Substitutions in an antibody Fv against a Rhizobium DUF982 protein

Our target is a DUF982 domain-containing protein from Rhizobium: MSAIGWLVVLVERNQAVYIIASAEDALDLLFSDWPVNSGLPFILAMEACGGAATGAVTEEEAQFAFLAAAMDARVPFDFPK

We start from this Fv, its heavy and light chains each numbered sequentially: VH: QVQLVQSGAEVKKPGSSVKVSCKASGGASNIYNLSWVRQAPGQGLEWMGWINAGNGGTNYAQKFQGRVIITADESSNTAYMELNSLKSEDTAVYYCAKWVTKYAELEGELVNEQVMIWGQGTMVTVSS VL: DIVLTQTPLSLPVSLGDQASISCRSSQSLDDGYPPNPLHWYLQKPGQSPKLLIYKVSRRASGVPDRFSGSGSGTDFTLKISRVEAEDLGVYFCSQDDYDRRMTFGAGTKLELK

Computed backbone of the complex, before any changes:
Amino acid sequence: MSAIGWLVVLVERNQAVYIIASAEDALDLLFSDWPVNSGLPFILAMEACGGAATGAVTEEEAQFAFLAAAMDARVPFDFPK
Amino acid sequence: QVQLVQSGAEVKKPGSSVKVSCKASGGASNIYNLSWVRQAPGQGLEWMGWINAGNGGTNYAQKFQGRVIITADESSNTAYMELNSLKSEDTAVYYCAKWVTKYAELEGELVNEQVMIWGQGTMVTVSS
Amino acid sequence: DIVLTQTPLSLPVSLGDQASISCRSSQSLDDGYPPNPLHWYLQKPGQSPKLLIYKVSRRASGVPDRFSGSGSGTDFTLKISRVEAEDLGVYFCSQDDYDRRMTFGAGTKLELK
């Protein structure tokens, strides 16, 4: 289910596609299959996605932080057409 | 399907070292967040450390700090755990394990699931 | 380090019984990343552990609905509504925190009376 304010994001890695429709989806990917584990964009994404999961941060803010971390880590992403 | 395949059993003498390999294969496999866990005969599970092969980052359990070295070769998608200065109490099965995110269908909808995938285990026996 | 205490350590049952296993953590697992990172595994002799429940209550793929998990903070429970022969073995709870450090409970052996 897509959260309010979160656009569905397709993250492509090694010919696999991950569907990210919420901060929780993003947090799962950041925890399990992210190519870095440090650096400011990664830490900010973890904090924003965690904050959105608890309601302290909006899903839109979490999405922005996640996409910035993806750009920093050179993880490709796209949006459904 | 992602699989973790480990190297074969080893018999070692006290004071020596062992290096166990763990190769990730199948699907969109990677070794970005891979842990090593051991289990002595009849005992529980004991986390040793983890590695992210993307940036080489590692973290070790305090008990093993200074004796364990975890490395990875991203090109071969293989992680390694080396345990030095072996003692009889290091006799155990050594596992590699990682979380994998995968898609599944639930009632006609595509959802993300997390699964912990374990290697088959490598028995290391330390005896004089 | 977070210590996980499982009770009981041995749980003799008859087939068809309900079973309940407790896992208590030495400190709250509320780490700002809900749900709590508390997981349950079943290990049979000579095999690797197999994930049953992740994030407290989420059943892994292929796990029957007779398995359920609940709890929060420091107190967590795994329940089996009707024990079958394939459910026998050793159950472990585990946690992995924000720093990716893992700890495990000592295990609960589910065995026939």

Every structure, and the effect of every substitution, is inferred from computer predictions rather than measured.

1. We begin with heavy N52M, in CDR-H2, where the asparagine hydrogen-bonds to the backbone of target W34. In simulations of the complex, this mutant is predicted to bind less favorably than our reference, the starting design. It has no reliable pose to inspect, but methionine cannot donate that hydrogen bond, which may be the cost.

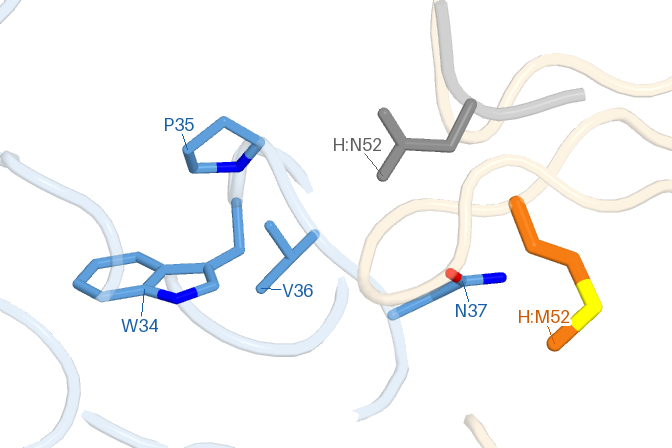
Heavy N52M laid onto the reference pose near target W34 and N37, with the old side chain gray, the new one orange and target residues blue. Here and below, any dashes link polar atoms that lie close in one sampled model; the text goes by what most predictions agree on, which may be fewer bonds.

2. Next is light R100G, in CDR-L3. The arginine hydrogen-bonds to the backbone of target L30 and rests against F31. Predicted binding drops, and the reference stands. The mutant's placement is uncertain, but glycine has no side chain to supply either contact, and it may also loosen the loop.

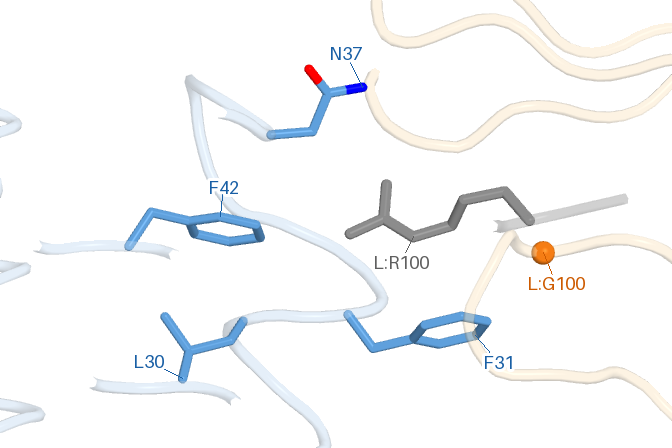
Light R100G beside target L30, F31, N37 and F42.

3. Now we combine heavy Y32I, G57F and Y103M. Heavy Y32, in CDR-H1, lies against target R13, D33, W34 and P35, while heavy G57 grazes target N37. Heavy Y103, in CDR-H3, covers the target strand from V17 to I19 and hydrogen-bonds to its backbone. The prediction is a loss in affinity, with no dependable pose. Removing either tyrosine could hurt, as could adding the phenylalanine, and we cannot separate them.

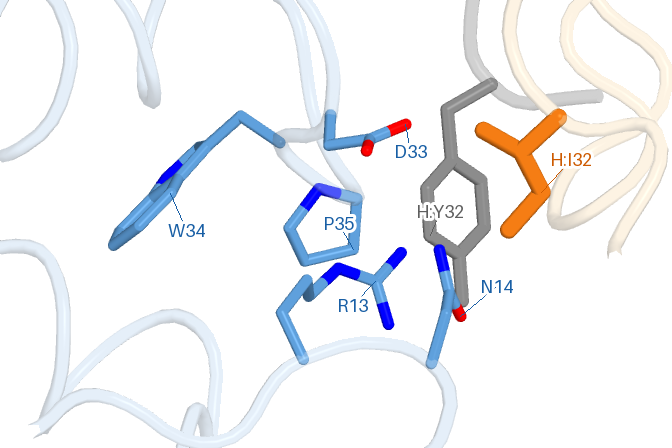
Heavy Y32I with target R13, D33, W34 and P35.

4. This mutant carries heavy G54F, heavy N112R and light G32S. Heavy G54 brushes target P35, heavy N112 hydrogen-bonds to the backbone of target I19, and light G32 skims target G50 and T54. The expected effect on affinity is detrimental. No clear binding arrangement emerges. Each side chain grows, so crowding is plausible, but no single substitution can take the blame.

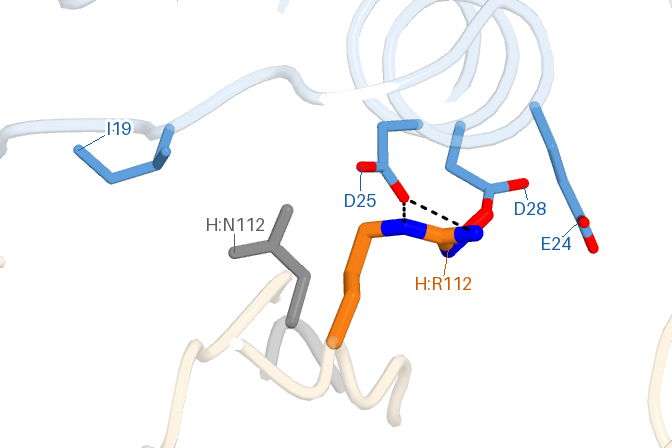
Heavy N112R with target I19, E24, D25 and D28.

5. What about heavy Y32W alone? Recall that the tyrosine sits against target R13, D33, W34 and P35. The short version: likely no change in predicted binding, so we keep tyrosine. Tryptophan covers the same residues, and heavy E74, in the framework, gains a salt bridge to target R13. Apparently either aromatic ring can serve this patch.

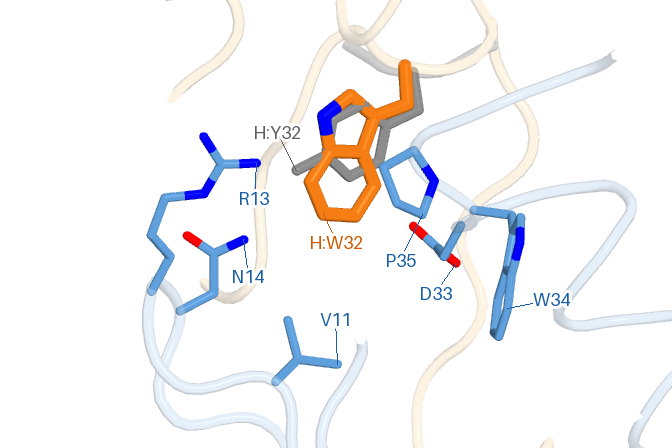
Heavy Y32W among target V11, R13, D33, W34 and P35.

6. Heavy N55L replaces a CDR-H2 asparagine that hydrogen-bonds to target N37. When we assess binding, the mutant is predicted to hold about as strongly as the reference, which stays. Leucine leans on target V36 instead, and heavy Q114 picks up a hydrogen bond to the backbone of target D28. The new contacts seem to offset the lost one.

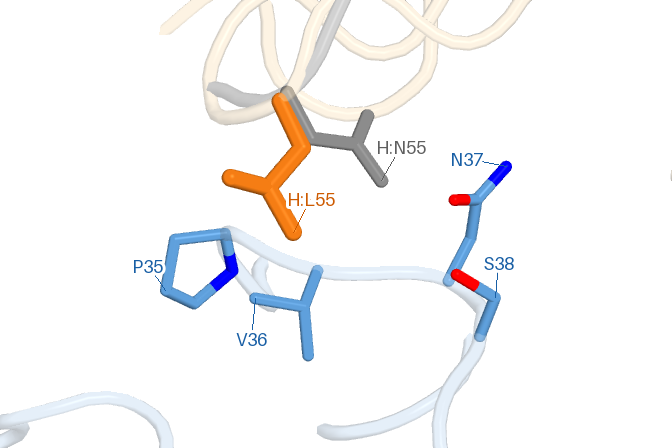
Heavy N55L alongside target P35, V36, N37 and S38.

7. We move to CDR-H3 for heavy Q114R. The glutamine rests against D28, on a target helix. In the modelled complex, this mutant binds far more favorably and becomes the reference. Arginine keeps the packing, adds a salt bridge to D28 and hydrogen-bonds to target S32. Meanwhile, heavy T101 loses its hydrogen bonds to target S32 and D33, and light Y98 leaves target F31. A long, positive side chain on this acidic surface appears to outweigh those losses.

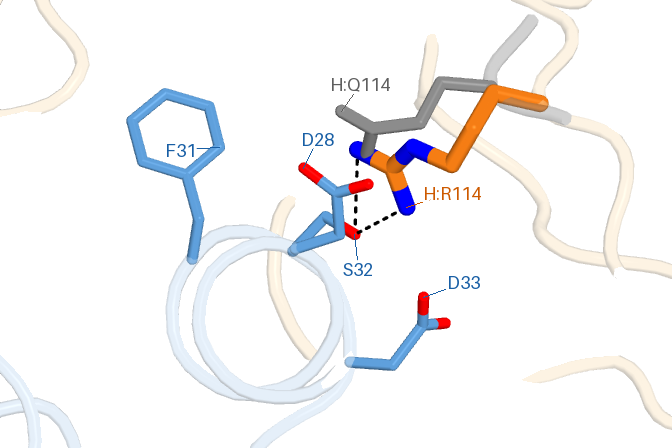
Heavy Q114R with target D28, F31, S32 and D33.

8. With heavy R114 in place, we try heavy T101L, also in CDR-H3. The threonine now simply lies against target Y18. Computed binding falls, so threonine stays. Yet leucine keeps Y18 and also reaches target D28 and L29, so the contacts do not explain the result. Perhaps a greasy group is unwelcome beside the charged D28.

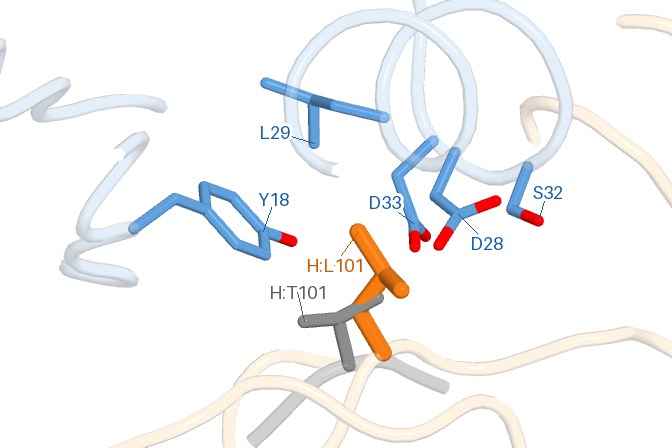
Heavy T101L near target Y18, D28 and L29.

9. Heavy Y32P takes us back to CDR-H1, where the reference tyrosine contacts target D33, W34 and P35. For this mutant we get a large predicted loss in affinity. The Fv cannot be placed with confidence. Proline lacks the broad aromatic face that tyrosine and tryptophan share, and its constrained backbone may also distort the loop.

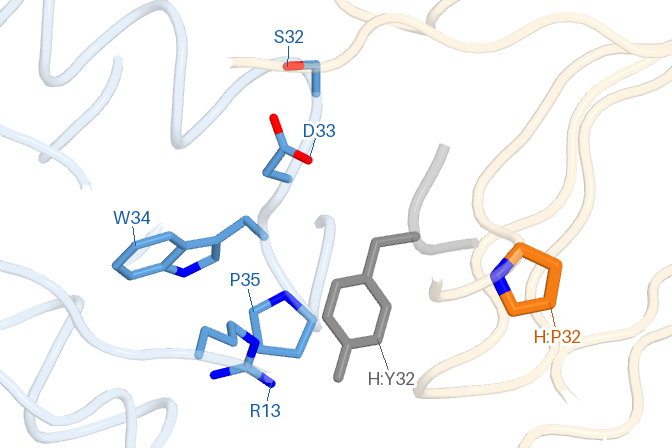
Heavy Y32P laid onto the reference pose near target D33, W34 and P35.

10. Consider heavy N52F, at the asparagine that bonds to the backbone of target W34. The computed effect on affinity is strongly detrimental, and the pose is unresolved. Like methionine, phenylalanine is larger and cannot donate a side-chain hydrogen bond. Together they suggest a site suited to a compact polar residue.

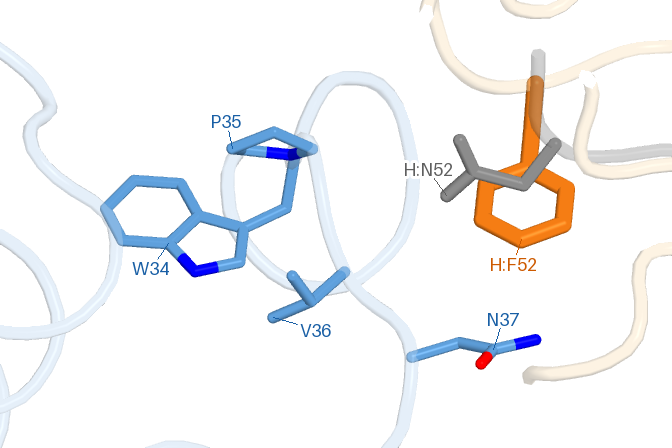
Heavy N52F beside target W34, P35, V36 and N37.

11. Here heavy G54S, heavy Y103S and light R58P come together. In the reference, heavy G54 and Y103 only graze target P35 and V17, respectively, while light R58, in CDR-L2, forms a salt bridge with target E24. In short, much worse binding is predicted. Heavy S54 meets P35 and bonds to its backbone, heavy S103 bonds to the V17 backbone, and light P58 makes no lasting contact. The lost salt bridge is one suspect, but either serine could contribute.

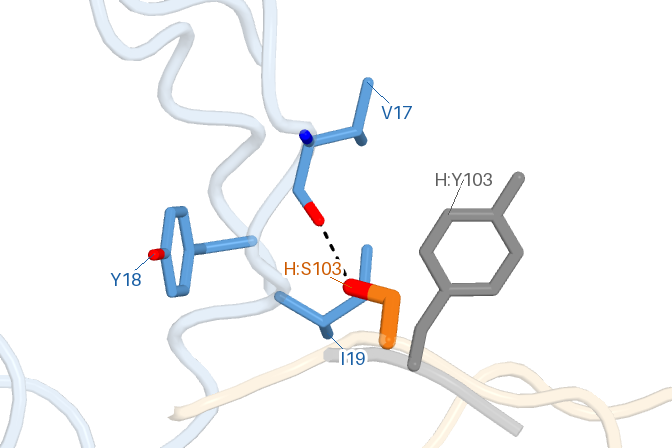
Heavy Y103S with target V17, Y18 and I19.

12. Now take heavy N33K, heavy L110Y and light K55R. Heavy N33 hydrogen-bonds to the backbone of target F31 and touches S32, heavy L110 just reaches target I19, and light K55 pairs with target E24 and D28. Assessed against the target, the mutant is expected to bind less strongly than the reference. Heavy K33 keeps only S32, heavy Y110 settles on I19, and light R55 keeps only D28. Heavy R114 gains a bond to the D28 backbone, while light R100 leaves F31. The lost polar contacts may matter, though none is tested alone.

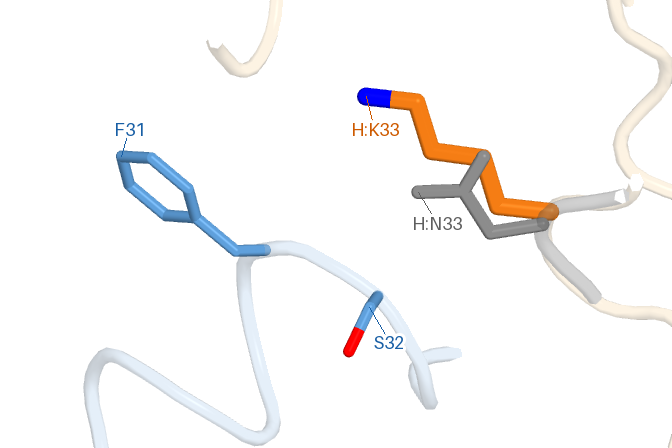
Heavy N33K next to target F31 and S32.

13. Heavy T101V exchanges a hydroxyl for a methyl on the threonine that contacts target Y18. In simulation, the mutant is predicted to bind less favorably than the reference. Valine keeps Y18, touches target D28 and bonds through its backbone to target D33, while heavy R114 gains contact with target F31. Again, added contacts do not explain the decline. Since valine is about threonine's size and leucine also loses, polarity probably matters here.

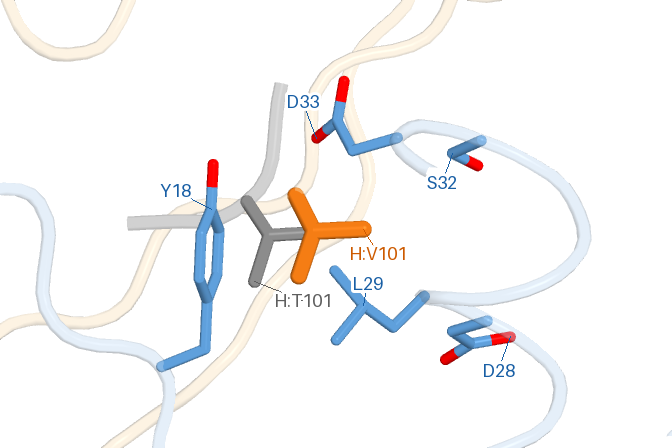
Heavy T101V with target Y18, D28, S32 and D33.

14. Next comes heavy R114E. The arginine forms a salt bridge with target D28 and a hydrogen bond with S32. Predicted binding drops sharply, and we have no trustworthy pose. Glutamate would put a negative charge beside D28, so repulsion and the lost salt bridge are the likely reasons. That fits the pattern at this position, where arginine is far ahead of both neutral glutamine and negative glutamate.

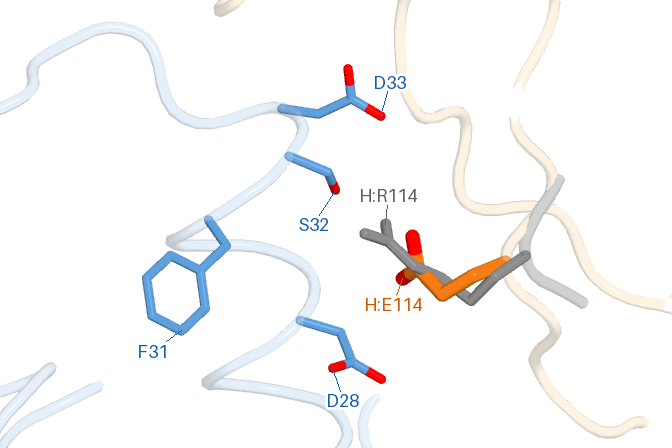
Heavy R114E near target D28, F31, S32 and D33.

15. Heavy Y32R puts arginine in place of the ring lying on target D33, W34 and P35. The computed result is a large loss in affinity, with no settled geometry. You might expect arginine to pair with D33, but charge apparently cannot replace aromatic packing here. Of the replacements tried, only tryptophan holds level.

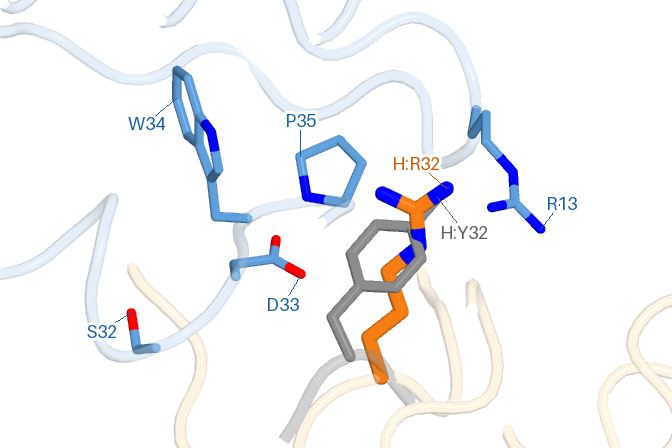
Heavy Y32R among target R13, D33, W34 and P35.

16. Heavy N55D turns the amide that hydrogen-bonds to target N37 into a carboxylate. The predicted effect on affinity is beneficial, and this mutant, still carrying heavy R114, becomes the reference. Aspartate bonds to the N37 backbone and rests on target V36, while its own backbone bonds to that of target P35. Heavy N52 gains contact with N37, and heavy S29 loses a backbone bond to target N14. Leucine also reached V36 without benefit, so the bonds to the target backbone are the likelier explanation.

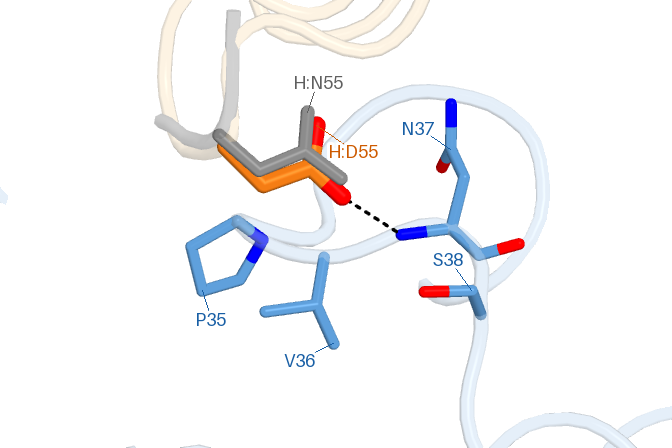
Heavy N55D alongside target P35, V36, N37 and S38.

17. Next door is heavy G54D, at the glycine that lightly touches target P35. The short version is much worse predicted binding, without a reliable pose. This turn may need glycine's small size or flexibility. That would fit the phenylalanine and serine mutants too, although both carry other substitutions.

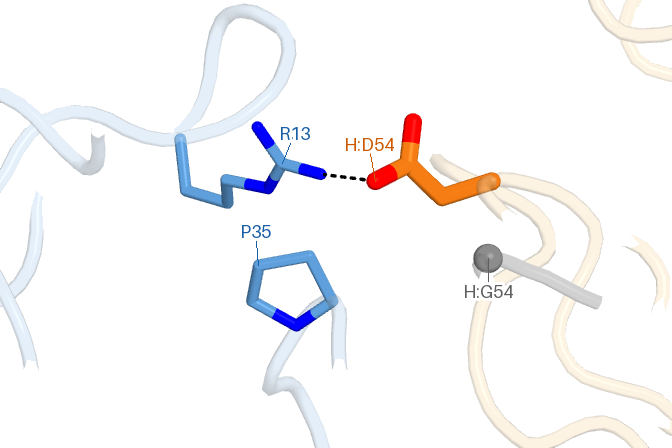
Heavy G54D with target R13 and P35.

18. Now we combine heavy N112R, light D30E and light D96H. Heavy N112 bonds to the backbone of target I19, light D30 skims target T54, and light D96 lies against target F31. On assessment, this mutant is predicted to bind more strongly than the reference, and replaces it. Heavy R112 forms salt bridges with target D25 and D28, light E30 has no stable contact, and light H96 stays on F31. Light Y33 leaves target E47 for L27 and F31 and hydrogen-bonds to D28, while light P35 leaves target T54. The salt bridges are a tempting explanation, but heavy N112R is never isolated, and it also appears in mutant 4, which loses ground with different partners and an earlier reference.

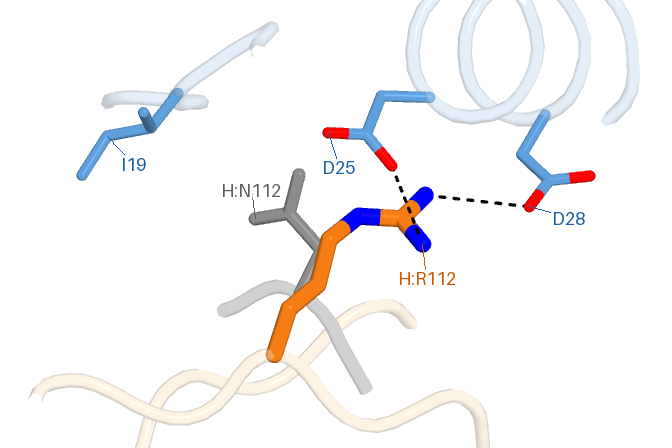
Heavy N112R beside target I19, D25 and D28.

Our best design overall carries heavy N55D, N112R and Q114R with light D30E and D96H. It has a confidently modelled interface and is predicted to bind far better than the start.

Here is its sequence: VH: QVQLVQSGAEVKKPGSSVKVSCKASGGASNIYNLSWVRQAPGQGLEWMGWINAGDGGTNYAQKFQGRVIITADESSNTAYMELNSLKSEDTAVYYCAKWVTKYAELEGELVRERVMIWGQGTMVTVSS VL: DIVLTQTPLSLPVSLGDQASISCRSSQSLEDGYPPNPLHWYLQKPGQSPKLLIYKVSRRASGVPDRFSGSGSGTDFTLKISRVEAEDLGVYFCSQHDYDRRMTFGAGTKLELK

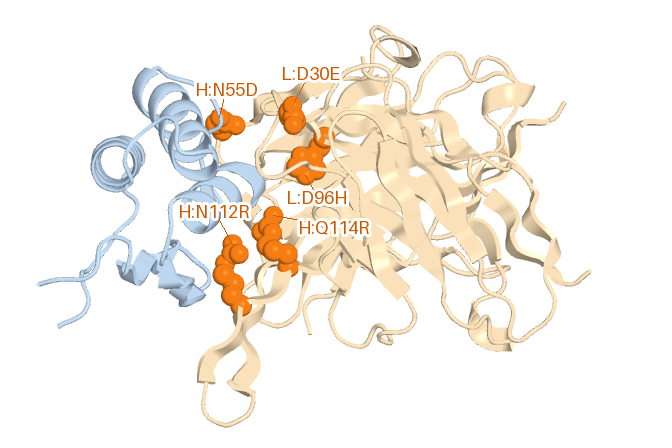
The whole final complex, with the target pale blue, the binder pale orange and side chains that differ from the start as orange spheres.

So what does this target want? The predictions favor positive side chains facing its acidic helix, at E24, D25 and D28. Arginine at heavy 114 is the clearest case. Heavy R112, light K55 and light R58 also form salt bridges there, though their evidence comes from combined substitutions.

Along the target loop from D33 to N37, the predictions favor an aromatic ring at heavy 32, asparagine at heavy 52, glycine at heavy 54 and aspartate at heavy 55, with the short polar side chains bonding to the target backbone. Beside target Y18, they prefer threonine at heavy 101. Rings round out the modelled interface, although their separate contributions are untested: heavy Y103 on target Y18 and I19, and heavy W99, light Y33 and light H96 around target F31. Light R100 also sits there, and is favored over glycine.

The predictions argue against negative charge at heavy 114, proline or arginine at heavy 32, aspartate at heavy 54, and hydrophobic replacements at heavy 52 or 101, even when, as at 101, they touch more of the target.